# Side-chain swaps in a minibinder against a ClpX-type ZB domain-containing protein

The target is a ClpX-type ZB domain-containing protein from Phycisphaerae.

Target sequence: MHRPGADPLDMNPEDFWCDFCRRPWSDKIPFVEGHRGSCICGNCLSMAWIAVETDDPELVRGEFFCVMSQESTADRAAQNRGDDPGWSSPSGPDAVISRKMIRMAAAVLSQDQENNWKKPPLPPQSSE

Starting binder sequence: QIIERLFFFAIQIFLKRKGKVSKHGTLKEDLTNYLRENKKPIIFKMKYEKDNKLILKTATFSLDKKGNLVIDFKEEVLAILPKQ

In silico complex, binder last:
């Protein structure tokens, strides 16, 4: 996404914002584009990846709109993904990204030759 | 290049504000259709700092005589920035 009031014909890179933390673009933190100009930065994606891959109890459950795919819970339910949780930044705006889009974004970003982002290591999980 | 990728974000914002984003088309298709209708190039500018220089990068989007999308990037150093 972008700074409100930005002119698309005359922008700075810092006018482009992560939808999940509102931090501006930088050359040190990659972004992944979603639908309709949505985007998630690598820092937010790392947190989202850990949360969904460890099934964090603070994940968004129930009805939500996924900013990256532009899908409602009903749209996901029609695809047998109605129980997918979502993630939102604890310190950022209310934007939510679904588990499917987190996994797709992580695959895209980890394979992108223009950056060094890697899926973060998962913390050890107790079987107890 | 990462900076060049930001021009595609800017294009998407531009087309969205013009109401020219199709539900099922690609960005390239939507931009091509817009250029066909308006019959003039669109120029996107982006200023950024690199290596103590203020750089202006310009992306010009147009159609050739066959109707194919043409992208022309230019860079210009606007200033040498003071250290620190």
């Amino acid at each position: 996404m972008h700074r409100p009031g930005a002119d698309p014909l005359d922008m700075n890179p810092e006018d482009f914002w992560c939808d999940f933390c509102r931090r501006p673009w930088s050359d040190k933190i990659p972004f992944v584009e979603g639908h309709r100009g949505s985007c998630i930065c690598g820092n937010c994606l790392s947190m989202a990846w850990i949360a969904v891959e460890t099934d964090d109890p603070e994940l968004v459950r129930g009805e939500f709109f996924c900013v990256m795919s532009q899908e409602s819970t009903a749209d996901r339910a029609a695809q047998n993904r109605g129980d997918d949780p979502g993630w939102s930044s604890p310190s950022g705006p209310d934007a939510v990204i679904s588990r499917k889009m987190i996994r797709m974004a992580a695959a895209v970003l980890s394979q992108d030759q223009e950056n060094n982002w890697k899926k973060p290591p998962l913390p050890p999980q107790s079987s107890e | 290049q990462i900076i060049e990728r930001l021009f595609f974000f800017a294009i998407q914002i531009f087309l969205k504000r013009k109401g020219k984003v199709s539900k099922h088309g690609t960005l390239k298709e939507d931009l091509t259709n817009y250029l066909r209708e308006n019959k003039k190039p669109i120029i996107f500018k982006m200023k950024y700092e690199k290596d103590n220089k203020l750089i202006l990068k310009t992306a010009t989007f147009s159609l050739d005589k066959k109707g194919n999308l043409v992208i022309d990037f230019k860079e210009e150093v606007l200033a040498i920035l003071p250290k620190q």

All structures and binding outcomes here are computational predictions, with no experimental measurement behind them.

## Design 1: R5H and I42M

In the binder's first helix, R5 forms a salt bridge with target D112, while I42, in its first strand, only grazes target L9. Together, R5H and I42M tend to worsen predicted binding, so the start remains the running best. The variant has no reliable placement on the target. Histidine is shorter than arginine and mostly neutral, so it may forfeit the salt bridge, although neither swap is tested alone.

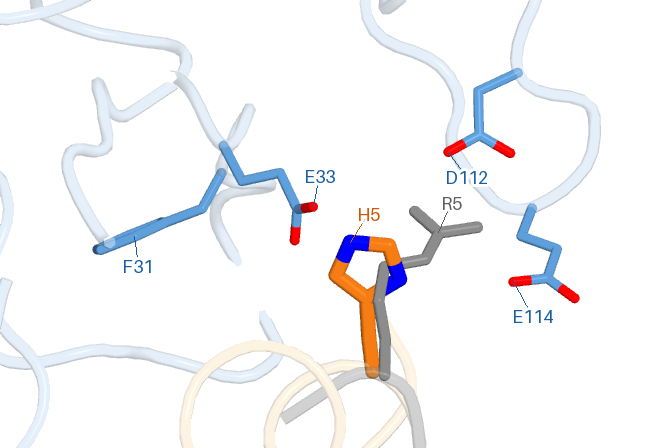
R5H near target F31, E33, D112 and E114, with the old side chain gray, the new one orange and target residues blue. The close-ups each come from a single predicted structure, whose polar contacts are dashed; the text goes by what most predictions agree on, which may be fewer bonds.

## Design 2: I13Y

Binder I13 extends from the helix against target H2 and P8. The prediction for I13Y is weakened binding relative to the running best. The new contacts are uncertain, but a long, rigid tyrosine may fit this spot less easily than compact isoleucine.

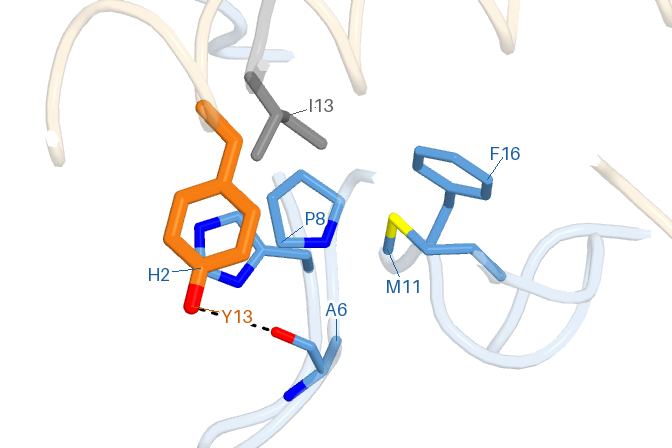
I13Y beside target H2, A6, P8, M11 and F16.

## Design 3: Q12W and M46L

On the binder's helix, Q12 lies against target R36 and G37 and hydrogen-bonds to the G37 backbone. On its strand, M46 touches target N12, P13 and F16. With Q12W and M46L, the binder is expected to hold the target less firmly. No dependable complex emerges. Tryptophan could sacrifice the hydrogen bond, or branched leucine could fail to follow methionine's path.

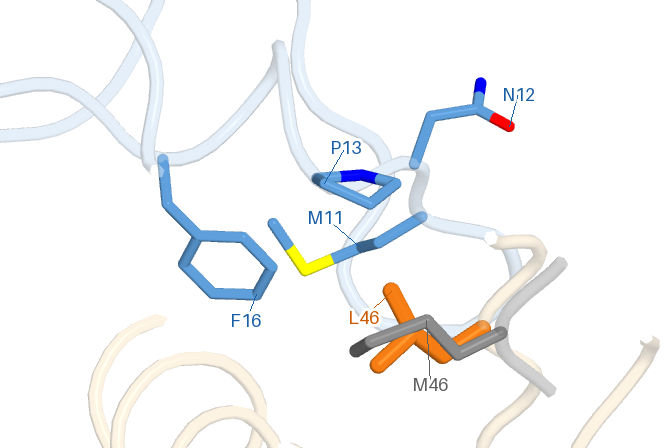
M46L beside target M11, N12, P13 and F16.

## Design 4: L6W and I13S

Binder L6 sits on a nonpolar patch formed by target P13, F16 and W25. Two helical turns along, binder I13 meets target H2 and P8. After L6W and I13S, the computed affinity is lower. The binding geometry is unresolved. Tryptophan may crowd the patch, while serine offers little of isoleucine's nonpolar surface.

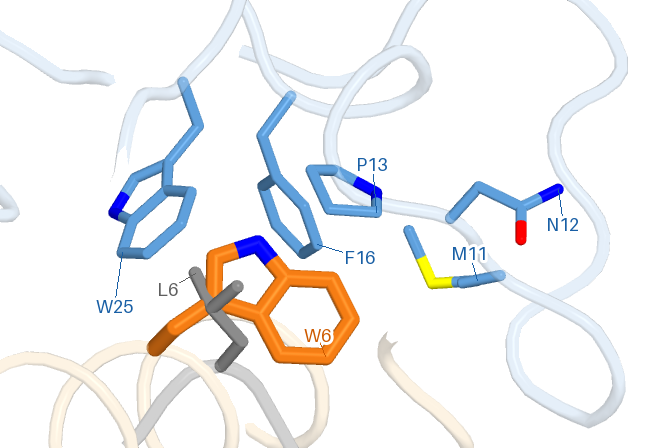
L6W near target M11, N12, P13, F16 and W25.

## Design 5: L6K and I43V

Binder L6 rests on target P13, F16 and W25, whereas I43, on the binder's strand, hardly reaches target L9. The swaps L6K and I43V tend to worsen modelled binding. The variant cannot be placed with confidence. Stripping water from a charged lysine among nonpolar rings is a likely cost, though valine may contribute.

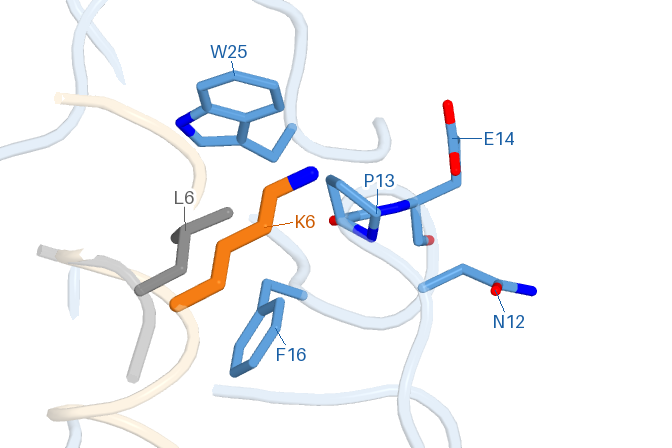
L6K laid onto the earlier design's pose, near target P13, E14, F16 and W25.

## Design 6: F9I and M46Y

The binder's helix residue F9 contacts target F16, E33 and C39, and its strand residue M46 contacts target N12, P13 and F16. For F9I with M46Y, binding is predicted to weaken relative to the running best. No trustworthy contacts can be read. Both swaps reshape neighbors of target F16, where isoleucine may fall short and tyrosine may be too bulky.

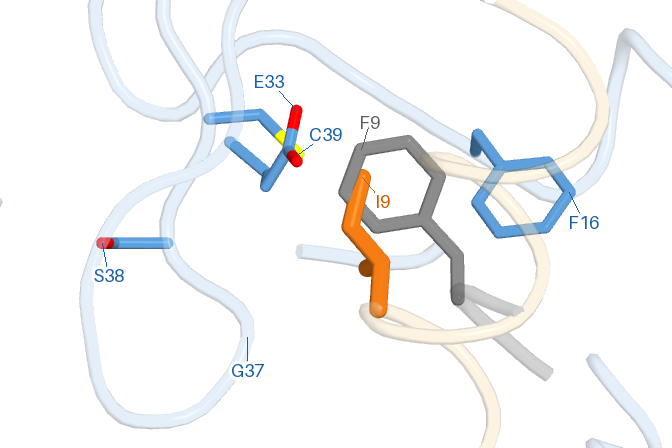
F9I beside target F16, E33, G37, S38 and C39.

## Design 7: I3L

Early in the helix, binder I3 leans on target P13 and W25. With I3L, the modelled binder holds the target less firmly. Its position also becomes uncertain. The two side chains share size and nonpolar character, which suggests that the position of the branch matters here.

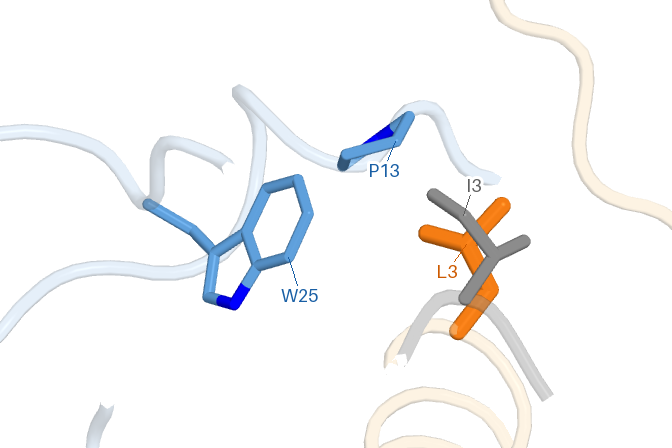
I3L beside target P13 and W25.

## Design 8: I43W

Binder I43 makes only glancing contact with target L9. After I43W, the predicted affinity is lower. There is no convincing bound arrangement, and so marginal a contact does not explain the loss.

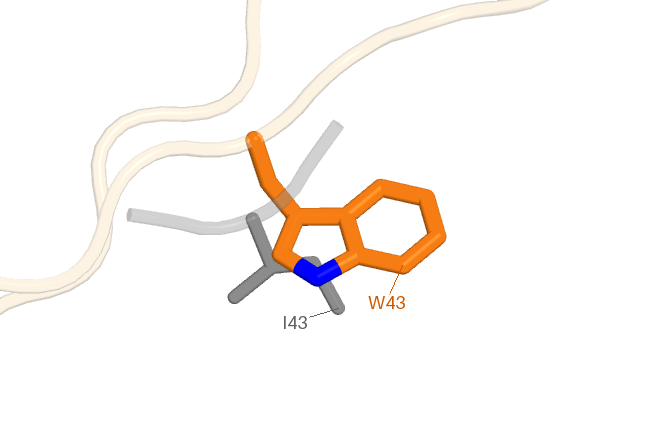
I43W, with no target residue close enough to be drawn.

## Design 9: L6Y and F44L

Binder L6 covers target P13, F16 and W25, and F44 on the binder's strand covers target P8 and L9. Consider L6Y with F44L, a pairing that tends to worsen computed binding. The complex is poorly defined. Tyrosine may be too large at position 6, or leucine may cover less of the target than the ring it replaces.

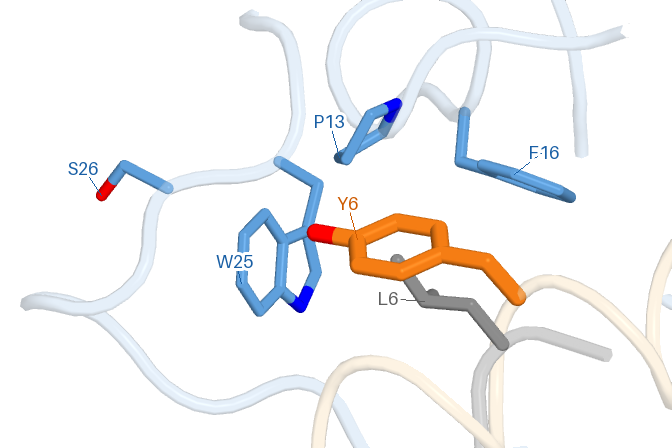
L6Y laid onto the earlier design's pose, near target P13, F16, W25 and S26.

## Design 10: L6K and F14L

From the binder's helix, F14 touches target P8 and L9, while L6 occupies the nonpolar patch. The forecast for L6K with F14L is weaker binding than the running best, which is still the start. Reliable contacts are again lacking. Lysine at position 6 now accompanies a loss with different partners, which casts suspicion on it without isolating it.

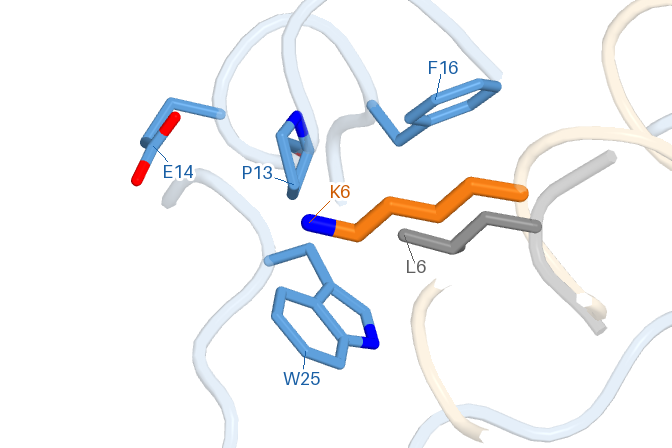
L6K overlaid on the earlier design's pose, with target P13, E14, F16 and W25.

## Design 11: F44Y and K45N

Binder F44 lies against target P8 and L9, and the backbone of binder K45 pairs with that of target L9 and M11. With F44Y and K45N, the binder is predicted to hold the target more firmly, and this design becomes the running best.

Y44 keeps contact with target L9 and hydrogen-bonds to the backbone of P8 and M11, while N45 only skims target M11 and N12. Binder Q12 and K47 lose their hydrogen bonds to the target backbone. Binder R17 reaches target P8, and binder K16 meets target R36 despite their like charges. Tyrosine plausibly helps by adding a hydroxyl while keeping the ring, but the credit belongs to the pair.

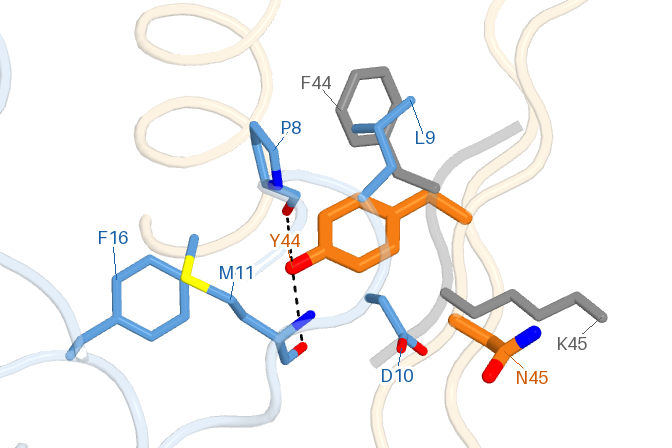
F44Y and K45N beside target P8, L9, D10, M11 and F16.

## Design 12: Q1N and I2K

At the binder's N-terminus, Q1 has no lasting target contact, and I2 now just brushes target W25 and E114. After Q1N and I2K, the computed affinity is higher, and both swaps are carried forward.

Both new residues hydrogen-bond through their backbones to target E114, and the K2 side chain bonds to the backbone of target D27. The close approach of like charges between binder K16 and target R36 also eases. This acidic edge of the target probably suits a flexible, positive side chain, though the share due to N1 is unknown.

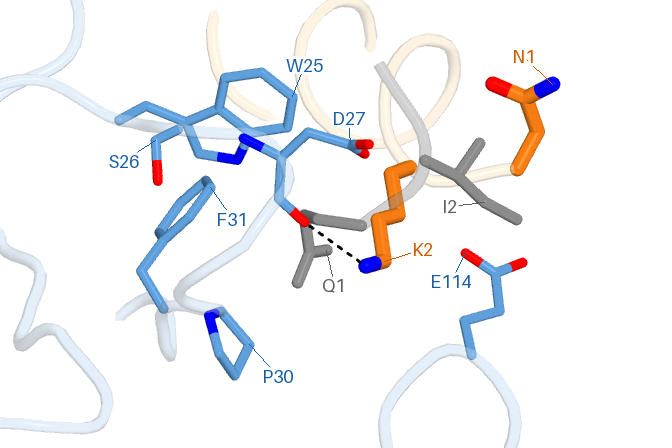
I2K and Q1N near target W25, S26, D27, P30, F31 and E114.

## Design 13: K2R and Y44A

Binder K2 hydrogen-bonds with target D27 and E114, and binder Y44 with the backbone of target P8 and M11. Combined, K2R and Y44A tend to worsen predicted binding, so neither is kept.

R2 lies along target W25 and D27 and bonds to the backbone of S26, D27 and I29. A44 still touches target L9 but cannot make tyrosine's hydrogen bonds. Binder N45 gains backbone pairing with the target, while binder F9 and I13 lose target G37. Removing the tyrosine may outweigh the gains, a reminder that new hydrogen bonds need not add up to a better interface.

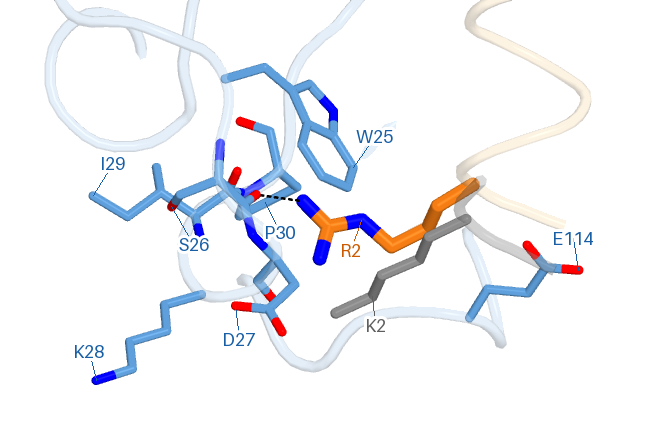
K2R near target W25, S26, D27, I29 and E114.

## Design 14: F9M

In the running best, binder F9 sits against target F16, E33, G37 and C39. The prediction for F9M is improved binding, and the swap is retained.

M9 keeps those contacts except G37. Binder K2 gains contact with target W25 and a hydrogen bond to N115, and binder R5 reaches target E33, although Y44 loses its bond to target P8. Unbranched, flexible methionine may follow this surface better than a rigid ring, with a reach that the isoleucine of design 6 lacks.

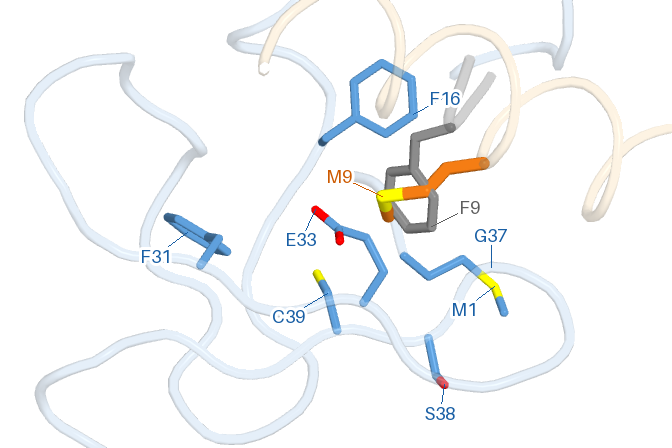
F9M among target F16, F31, E33, G37 and C39.

## Design 15: K2Y and I13L

Binder K2 now engages target W25, D27, E114 and N115, and binder I13 touches target M1, H2, P8 and G37. With K2Y and I13L, the binder is expected to hold the target far less firmly, and the running best stands.

Y2 keeps a hydrogen bond to target N115 but leaves W25 and D27 for P30 and F31. L13 retains only target H2 and P8. Binder N1 and R5 lose their bonds to target E114, although R5 gains a salt bridge with target E33. The missing charge at position 2 and the reduced packing at 13 could both contribute.

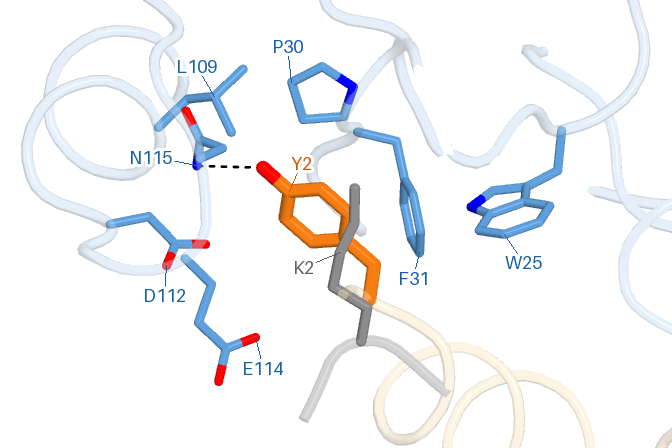
K2Y near target W25, P30, F31, E114 and N115.

## Design 16: A10F and N45K

On the binder's helix, A10 touches only target F16, and on its strand N45 scarcely meets target M11 and N12. After A10F and N45K, the predicted affinity is higher, making this the running best.

F10 spans target H2, P8, M11 and F16. The restored K45 touches target L9 and pairs its backbone with P8 and M11. Binder F7 gains target M11, and binder R5 bonds to target E33 and the F31 backbone, while the binder's N-terminus loses contacts with target E114. The ring probably fills space that alanine leaves empty, but the renewed strand pairing may matter as much.

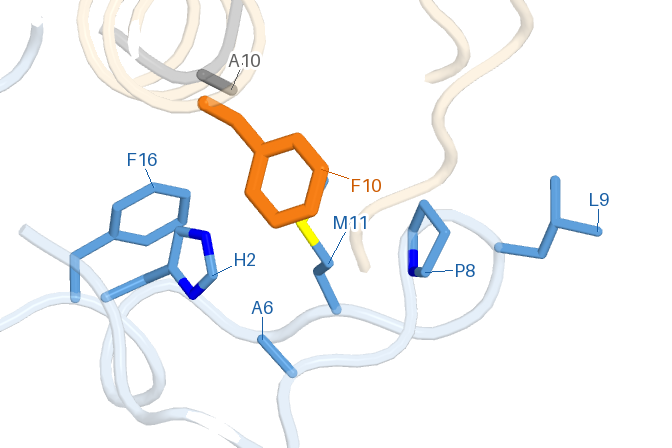
A10F among target H2, A6, P8, L9, M11 and F16.

## Design 17: R5E and K45L

Binder R5 forms a salt bridge with target E33 and a hydrogen bond to the F31 backbone. Binder K45 runs alongside target P8, L9 and M11. Consider R5E with K45L, which tends to worsen modelled binding greatly. Neither swap is kept, and no credible complex forms. Glutamate would face a like charge in target E33, making repulsion a likely cause. Leucine can still make backbone hydrogen bonds, so its part is harder to judge.

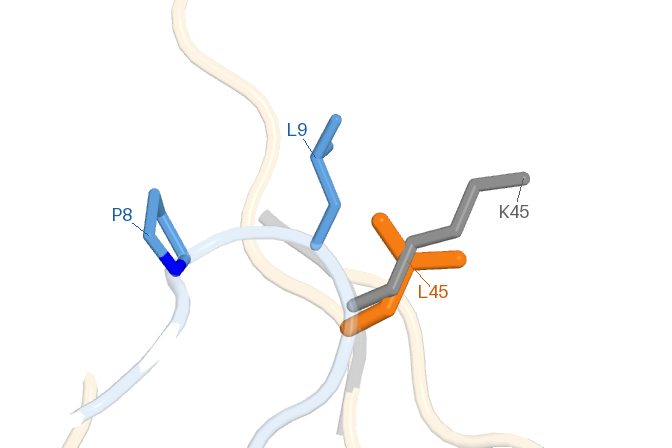
K45L laid onto the earlier design's pose, beside target P8 and L9.

## Design 18: K2W

Binder K2 lies against target W25 and now forms a salt bridge with target D27. For K2W, computed binding is greatly weakened relative to the running best. The variant's placement is uncertain. Lysine offers a slender hydrocarbon stem and a charged tip, which bulky, neutral tryptophan probably cannot replace. The tyrosine of design 15 fits the same reading.

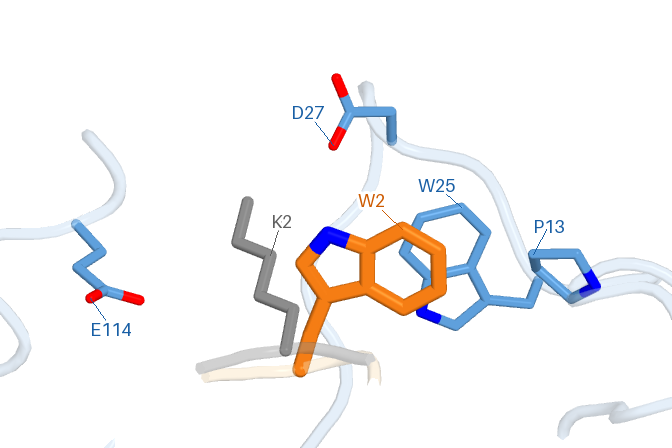
K2W laid onto the earlier design's pose, near target P13, W25, D27 and E114.

## Design 19: L6K and K16Q

Binder L6 still covers target P13, F16 and W25, and farther along the helix K16 hydrogen-bonds to target Q70. With L6K and K16Q, the binder is predicted to hold the target far less firmly. The new contacts cannot be assigned. A charge on the nonpolar patch is again the likeliest cause, although shorter glutamine might also lose the bond to target Q70.

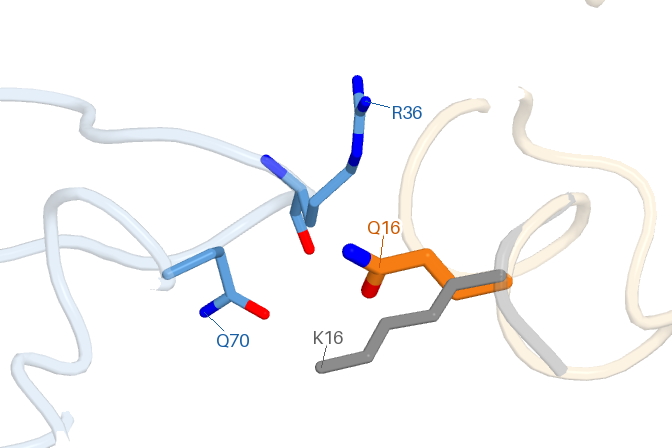
K16Q laid onto the earlier design's pose, near target R36 and Q70.

## The resulting binder: Q1N, I2K, F9M, A10F and F44Y

Design 16 is the best overall, with a confidently modelled interface and far better predicted binding than the start. It carries Q1N, I2K, F9M, A10F and F44Y, with position 45 back to its original lysine.

Final binder sequence: NKIERLFFMFIQIFLKRKGKVSKHGTLKEDLTNYLRENKKPIIYKMKYEKDNKLILKTATFSLDKKGNLVIDFKEEVLAILPKQ

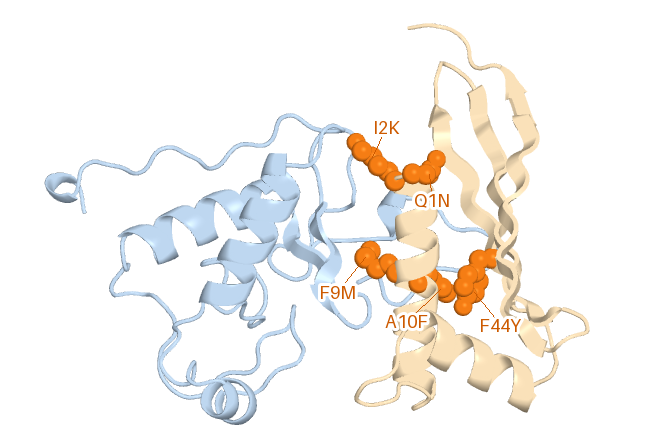
The whole final complex, with the target pale blue, the binder pale orange and the side chains that differ from the start as orange spheres.

## What this target wants from a binder

The predictions favor a helix with a closely fitted nonpolar face around target F16. Binder L6 covers target P13, F16 and W25, flexible M9 reaches toward target C39, and aromatic F10 extends to target P8 and M11. Isoleucine is preferred over the alternatives tried at binder positions 3 and 13. Among the retained swaps, only F9M is tested alone, so the others are supported as members of pairs.

Near the start of the helix, the predictions favor positive side chains facing acidic ones, with binder K2 at target D27 and binder R5 at target E33. Along the strand, they favor tyrosine at 44 against target P8 and M11, and methionine at 46 against target P13 and F16. The backbones of binder K45 and K47 pair with the target loop around M11.

The predictions disfavor large aromatics at binder position 2, leucine at 3, tyrosine at 13 and tryptophan at 43. On the less direct evidence of paired swaps, they also argue against lysine or a large ring at 6, against giving up the positive charge at 5, and against removing the ring at 44.